The starting design was a 91-residue minibinder that laid its first and third helices against a mostly helical surface of its target, a DUF4298 domain-containing protein from Alcaligenaceae. Every structure and binding effect described here was predicted by a model, and none was measured in an experiment.

The target sequence: MSESKEKSLEQLRKIFSEMDARTVQAEQDVKEMQAFIERFAAIEENRKQLEAYYFGDWMKDVAAYEALGLEESFYSICEDPIWNATGCLQSERIRLLKLLADSL

The starting binder: GPLTREERWRVRKRAFQGMQKVFREVAEEAEEEGLSDMEIAGLFGKKFRALLKEFLALSPEEKKAIAIYIKSTKELIAILEALYEKLKARQ

Modelled complex:
């Protein structure tokens, strides 16, 4: 008679069937993470361009455009959209940092 | 009293520059002094706490203009303090 810790055939089938499914899911998850990393790099490049402009020439350019008296308006002329979008992206990066730190 | 658009922009710009300064100073001091990971985490925490103190000393209208940075800085400090304790436990 086997020892009390020895698993039956039925137990082993269930274990390996579950682990096979989890392994396949993990392989899929790797591809999803790779895609996210590429998308994250693009999100970061766009954020950096927005920050460079907003904290650089934005105020002077808005004042210059308003002085022309034209009726055409742009979303990026408003003072909050760039600030809010980049600020929210900063908050999400911090959330990611916390998740990564917790996983280590 | 209410701030002008330019005054809000200047406060936002100063806050952004303050954040960048912390990262720059930590990188420079870590390289110059050969700081360990624990010492780097502690230095970040110290500098972000100093920056948060500067933000909180602003007028109510100025704090409103940078509210998301105040929240972000508080959260960064909490993360860094937790990281510091984790690294300390490994010694």
């Amino acid at each position: 008679m086997s020892e009390s810790k020895e698993k039956s055939l039925e137990q082993l089938r269930k274990i390996f069937s579950e682990m096979d499914a989890r392994t396949v899911q993990a392989e899929q998850d790797v591809k999803e993470m790779q895609a996210f990393i590429e998308r994250f790099a693009a999100i970061e490049e766009n954020r950096k361009q927005l920050e460079a402009y907003y904290f650089g020439d934005w105020m002077k350019d808005v004042a210059a455009y308003e002085a022309l008296g034209l009726e055409e308006s742009f979303y990026s002329i408003c003072e909050d959209p760039i600030w809010n979008a980049t600020g929210c992206l900063q908050s999400e990066r911090i959330r990611l940092l916390k998740l990564l730190a917790d996983s280590l | 009293g209410p701030l002008t658009r330019e005054e809000r922009w200047r406060v936002r710009k100063r806050a952004f520059q303050g954040m960048q300064k912390v990262f720059r100073e930590v990188a420079e001091e870590a390289e110059e002094e050969g700081l360990s990971d624990m010492e780097i985490a502690g230095l970040f925490g110290k500098k972000f706490r100093a920056l948060l103190k500067e933000f909180l000393a602003l007028s109510p209208e100025e704090k409103k203009a940078i509210a998301i940075y105040i929240k972000s800085t508080k959260e960064l400090i909490a993360i860094l303090e937790a990281l510091y304790e984790k690294l300390k436990a490994r010694q």

On helix 1, the binder's Arg5, Arg8 and Arg12 formed salt bridges with the target's Glu66, Glu79 and Asp80, respectively, while its Trp9, Lys13 and Phe16 gathered around target Phe55. Helix 3 ran from the target's Trp83 past Gln90, Ile94 and Leu97 to Leu104. Each mutant was built on the best design so far, the reference, and compared with it.

The first mutant, I66W/E75W, was predicted to be a poorer binder than the reference. Binder Ile66 had rested on target Trp83, but tryptophan there found no stable contact, and binder Ile68 also left that ring. The new Trp75 did reach the target's Ile94 and Arg95. Uncovering Trp83 may have been the cost, although neither change was tried alone.

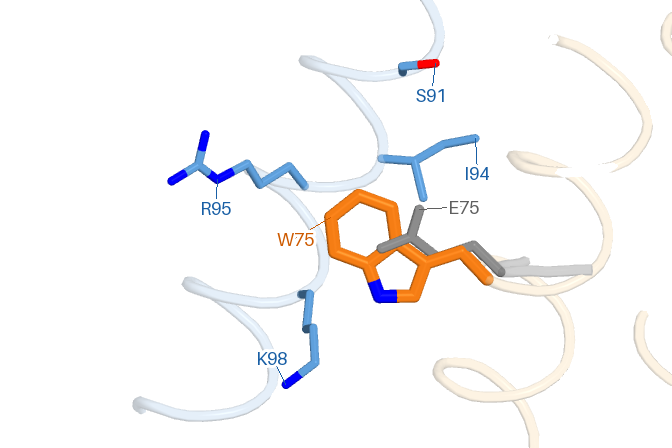
E75W is shown with the old side chain in gray, the new one in orange, and target Ser91, Ile94, Arg95 and Lys98 in blue. In every panel, a dashed line is a polar contact in that particular model; the discussion ignores those that don't recur across predictions.

I68P/R90V was expected to leave affinity intact. On helix 3, proline kept Ile68's contact with target Trp83 but gave up Gly87 and Cys88, while valine lost Arg90's faint touch on target Leu104. Binder Arg12 also lost its hydrogen bond to the backbone of target Glu79, apparently at little cost. Ties like this were not carried forward.

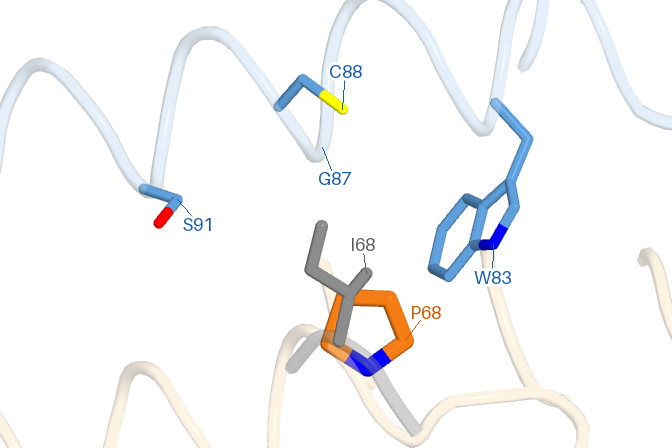
I68P is shown beside target Trp83, Gly87, Cys88 and Ser91.

The prediction for R12Q was affinity-reducing. Like the arginine, glutamine hydrogen-bonded to target Tyr54 and lay against Trp83, but it lost the Asp80 salt bridge and the bond to the Glu79 backbone. Binder Arg8 picked up Asp80 without rescuing the mutant, suggesting that the charge mattered specifically at position 12.

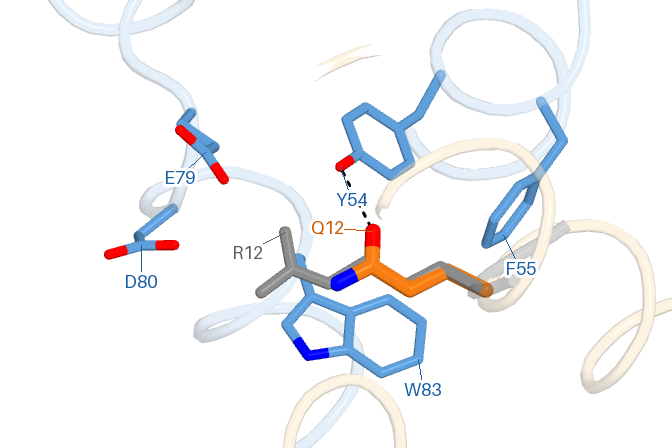
R12Q is shown among target Tyr54, Glu79, Asp80 and Trp83.

I68D was modelled as binding about on par with the reference. Isoleucine had packed against the target's Trp83, Gly87 and Cys88, whereas aspartate only grazed that area. Since even a charged group was tolerated, this hydrophobic contact probably contributed little.

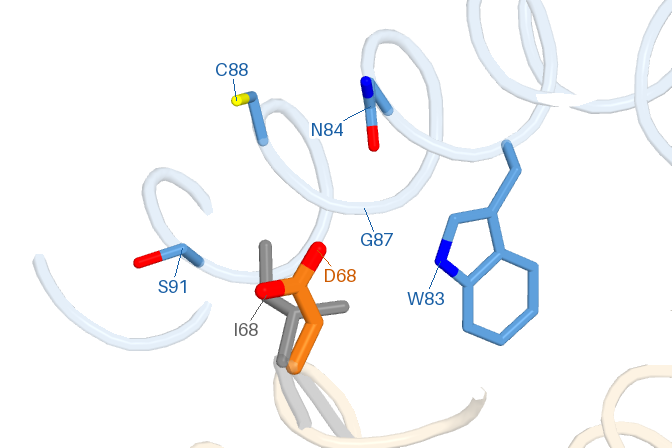
I68D is shown near target Trp83, Asn84, Gly87 and Cys88.

F16I was expected to lower affinity. The binder's phenylalanine had lain against target Glu51 and Phe55; isoleucine kept Phe55 but traded Glu51 for Trp83, and several contacts elsewhere shifted. A flat ring seemed to suit this patch better than a branched aliphatic side chain.

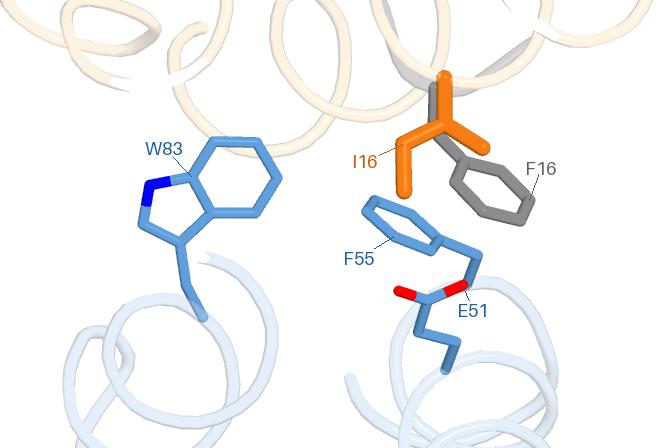
F16I is shown with target Glu51, Phe55 and Trp83.

E75M was computed to be affinity-neutral. On helix 3, glutamate had only brushed target Ile94, and methionine settled against it. The hydrophobic pairing was chemically sensible, but apparently added too little to matter.

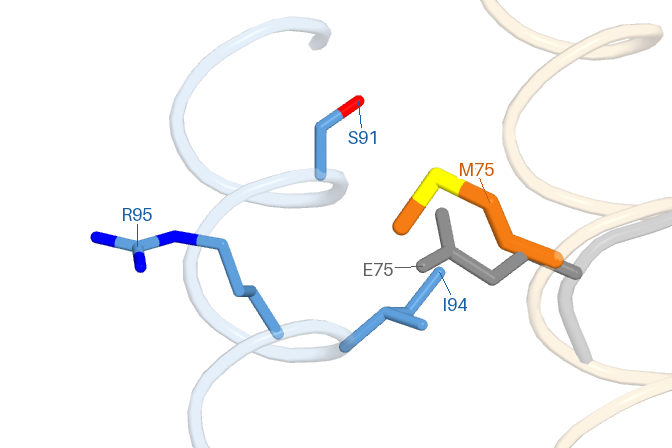
E75M is shown beside target Ser91, Ile94 and Arg95.

R12S gave what was likely, by prediction, a poorer binder. Serine still touched target Trp83, but the arginine's links to Tyr54, Glu79 and Asp80 all disappeared, as did some packing elsewhere. A short, neutral side chain presumably had neither the reach nor the charge for this acidic site.

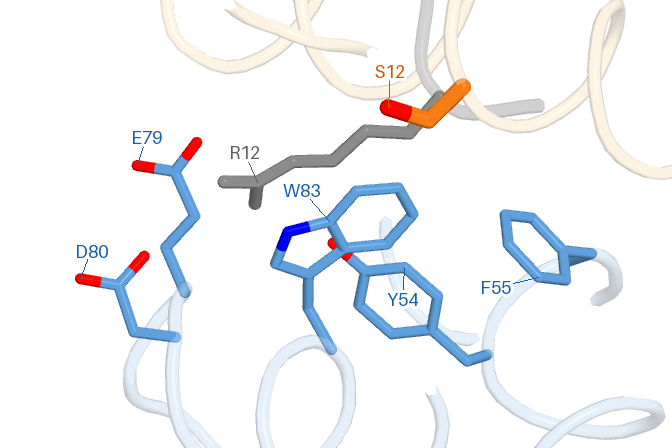
R12S is shown among target Tyr54, Glu79, Asp80 and Trp83.

K13H was expected to preserve affinity. On helix 1, lysine had both leaned on target Phe55 and hydrogen-bonded to its backbone, and histidine kept only the packing. That bond was perhaps dispensable, or offset by a new one from the backbone of binder Ala65 to target Trp83.

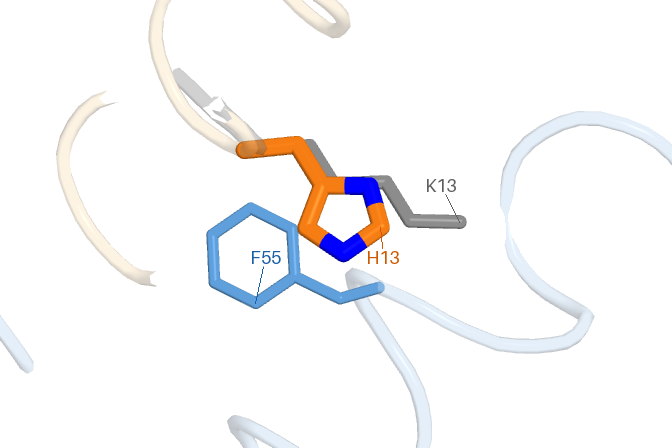
K13H is shown next to target Phe55.

R12W came out as affinity-reducing in the model. The indole packed against the target's Tyr54, Phe55 and Trp83, but made none of the arginine's polar bonds. Even among aromatic neighbors, extra packing seemed unable to replace the pairing with target Asp80.

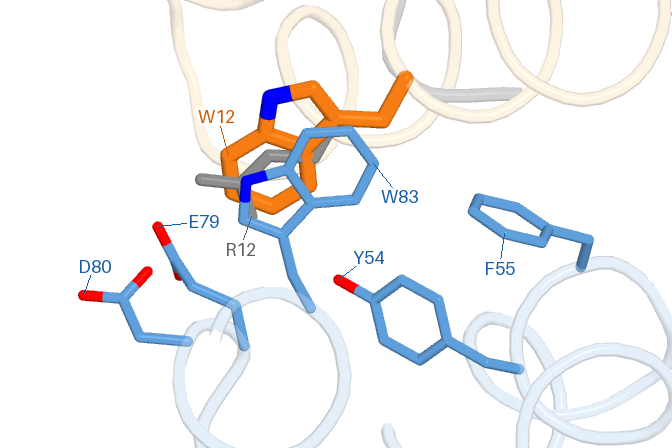
R12W is shown with target Tyr54, Phe55, Glu79, Asp80 and Trp83.

W9L was predicted to bind less well than the reference. Binder Trp9 had spanned target Tyr54, Phe55, Trp58 and Met59 while hydrogen-bonding to the Tyr54 backbone. Leucine, smaller and without a side-chain donor, lost both Phe55 and that bond, so hydrophobicity alone was probably insufficient here.

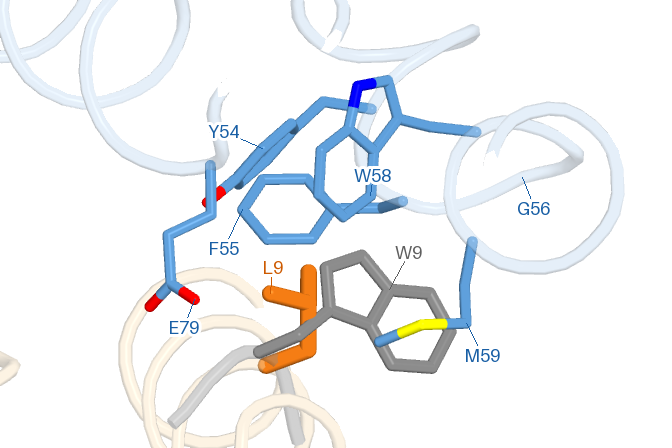
W9L is shown against target Tyr54, Phe55, Trp58 and Met59.

E75R/Q91S was expected to leave affinity where it was. Unlike the glutamate, Arg75 lay properly against target Ile94 and hydrogen-bonded to target Ser91. The binder's own residue 91, at the chain's end, had no lasting contact either way. As with methionine, added contact from position 75 brought no evident benefit.

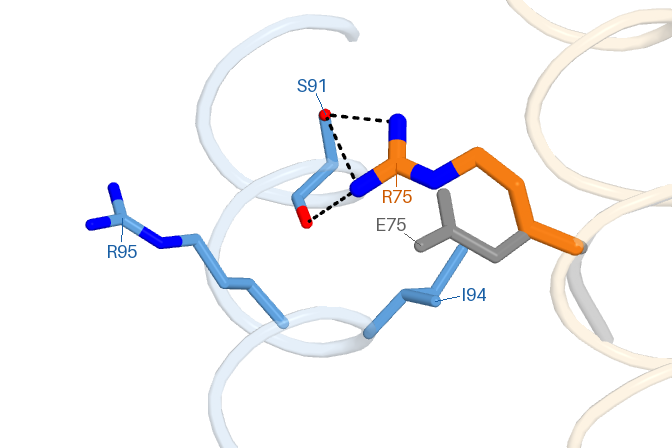
E75R is shown beside target Ser91, Ile94 and Arg95.

For S72H, the prediction was affinity-enhancing. Serine, on helix 3, had offered just a hydrogen bond to target Gln90. Histidine kept it, added one to target Ser91, and nestled against Gly87, Gln90, Ser91 and Ile94. Its polar ring plausibly filled space that serine had left open, outweighing some packing lost by binder Ile68 and Tyr69. This mutant became the reference.

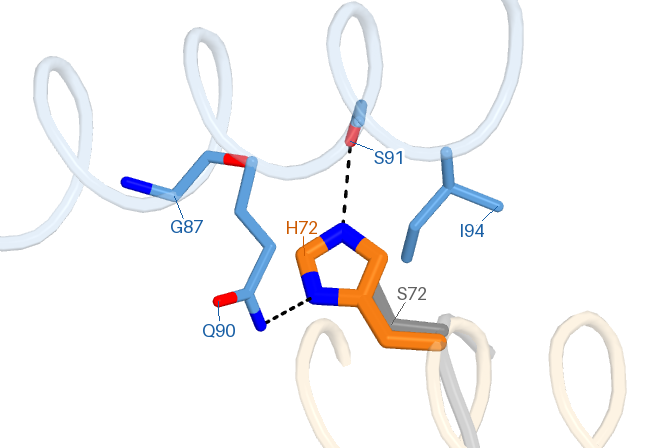
S72H is shown among target Gly87, Gln90, Ser91 and Ile94.

I68V was predicted to bind on par with this new reference. The shorter valine stayed on target Trp83 and let go of Gly87, consistent with a tolerant position. Binder Arg12 again lost its bond to the target's Glu79 backbone without apparent penalty.

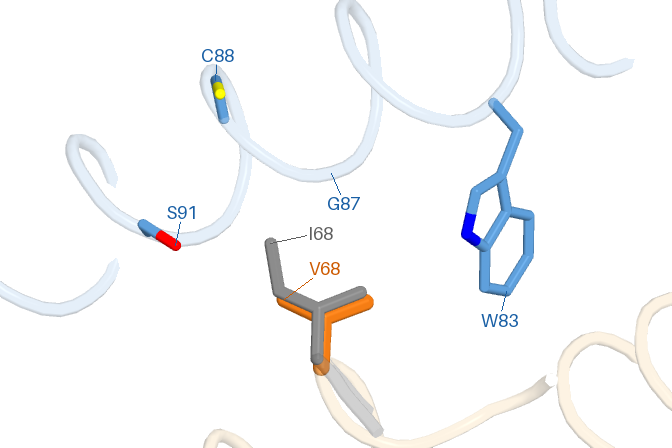
I68V is shown near target Trp83, Gly87, Cys88 and Ser91.

F16Y was expected to keep affinity about the same. Tyrosine covered target Glu51 and Phe55 just as phenylalanine had, and its hydroxyl found no new bond. Set beside the isoleucine result, this supported a preference for an aromatic ring.

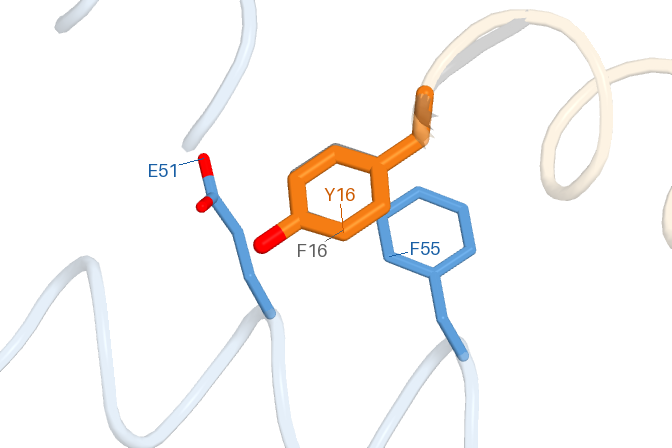
F16Y is shown with target Glu51 and Phe55.

A65V/L80Y was computed to be affinity-enhancing. On helix 3, Leu80 had made no stable contact, whereas the longer tyrosine reached target Leu97. Valine, like the alanine before it, only skimmed target Trp83, and binder Arg12 gave up a salt bridge to target Glu79. The tyrosine packing offered a plausible explanation, but neither change was isolated. Both were carried forward.

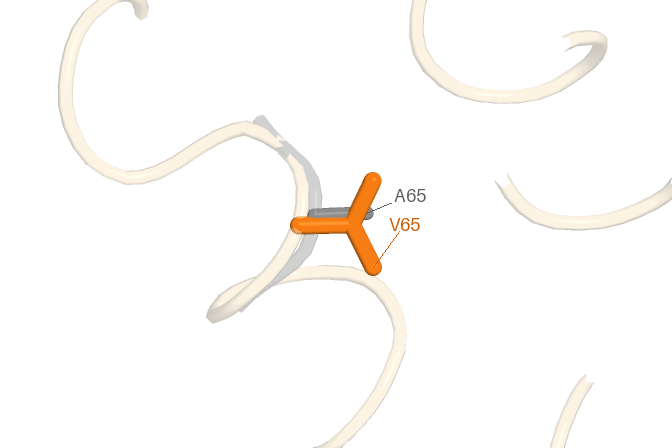
A65V is shown with no target residue close enough to be drawn.

R12F/H72N was predicted to be a far poorer binder than the reference. Phenylalanine lay against target Phe55 and Trp83 but lost all of the arginine's polar bonds. Asparagine retained the histidine's hydrogen bonds and most of its packing, except on target Gly87. Meanwhile, binder Ile66, Ile68 and Tyr69 all came off target Trp83. Earlier mutants cast suspicion on the loss of Arg12, though H72N may have contributed.

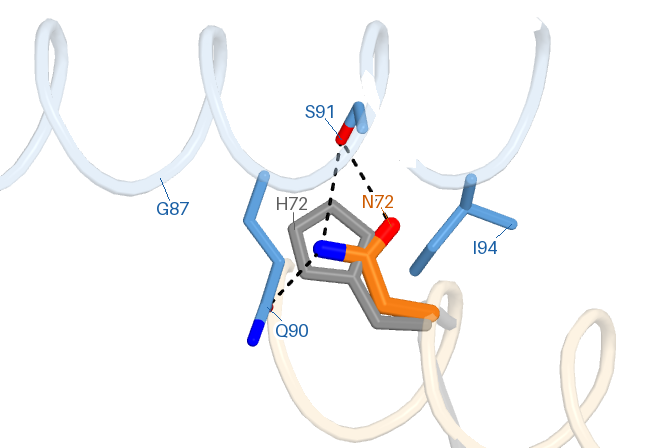
H72N is shown among target Gly87, Gln90, Ser91 and Ile94.

F23E was expected to raise affinity. On helix 1, phenylalanine had no consistent partner, and glutamate came just within reach of target Arg93. Opposite charges may have helped, but no salt bridge appeared and binder His72 lost its hydrogen bond to target Gln90, so the contacts did not fully explain the gain. The change joined the reference.

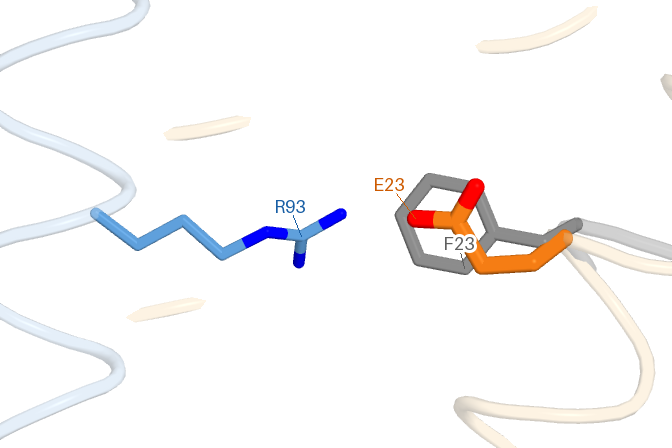
F23E is shown near target Arg93.

The prediction for F16Y/V65E was affinity-neutral. Tyrosine again preserved the contacts with target Glu51 and Phe55. Where valine had grazed target Trp83, glutamate put a negative charge near target Glu79. That might have been repulsive, yet no net penalty emerged, and the reference stayed as it was.

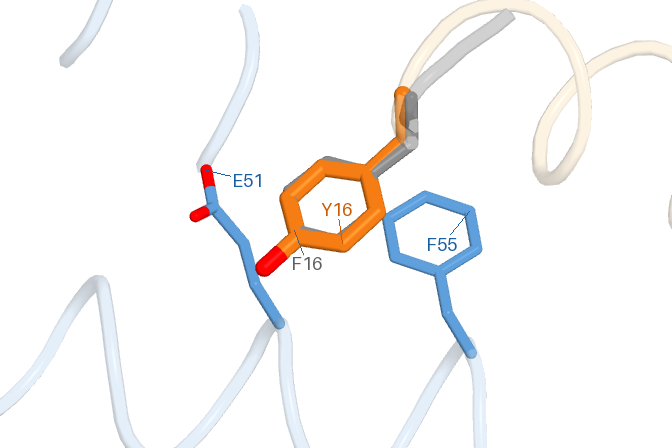
F16Y is shown beside target Glu51 and Phe55.

The best design overall therefore carried F23E/A65V/S72H/L80Y. It was predicted to bind far better than the starting design, with a confidently modelled interface.

Its sequence: GPLTREERWRVRKRAFQGMQKVEREVAEEAEEEGLSDMEIAGLFGKKFRALLKEFLALSPEEKKVIAIYIKHTKELIAIYEALYEKLKARQ

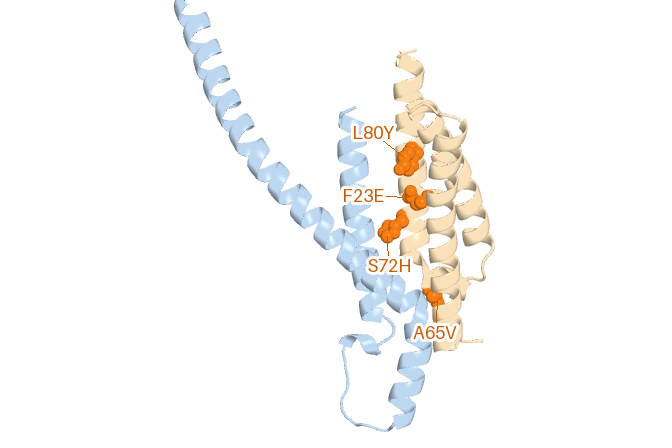
The whole final complex is shown with the target in pale blue, the binder in pale orange, and the side chains that differ from the start as orange spheres.

So what did this target want from a binder? On helix 1, the predictions favored tryptophan at 9 for broad packing and a backbone hydrogen bond, arginine at 12 to pair with target Asp80, an aromatic ring at 16 against target Phe55, and glutamate at 23 near target Arg93. On helix 3, they favored histidine at 72, combining packing with hydrogen bonding, and tyrosine at 80 against target Leu97, in company with valine at 65. Binder positions 68 and 75 accepted varied chemistry with little to gain. What the predictions warned against was trading the rings at 9 or 16 for smaller aliphatic groups, or giving up the arginine at 12 for a neutral side chain, whether small, polar or aromatic.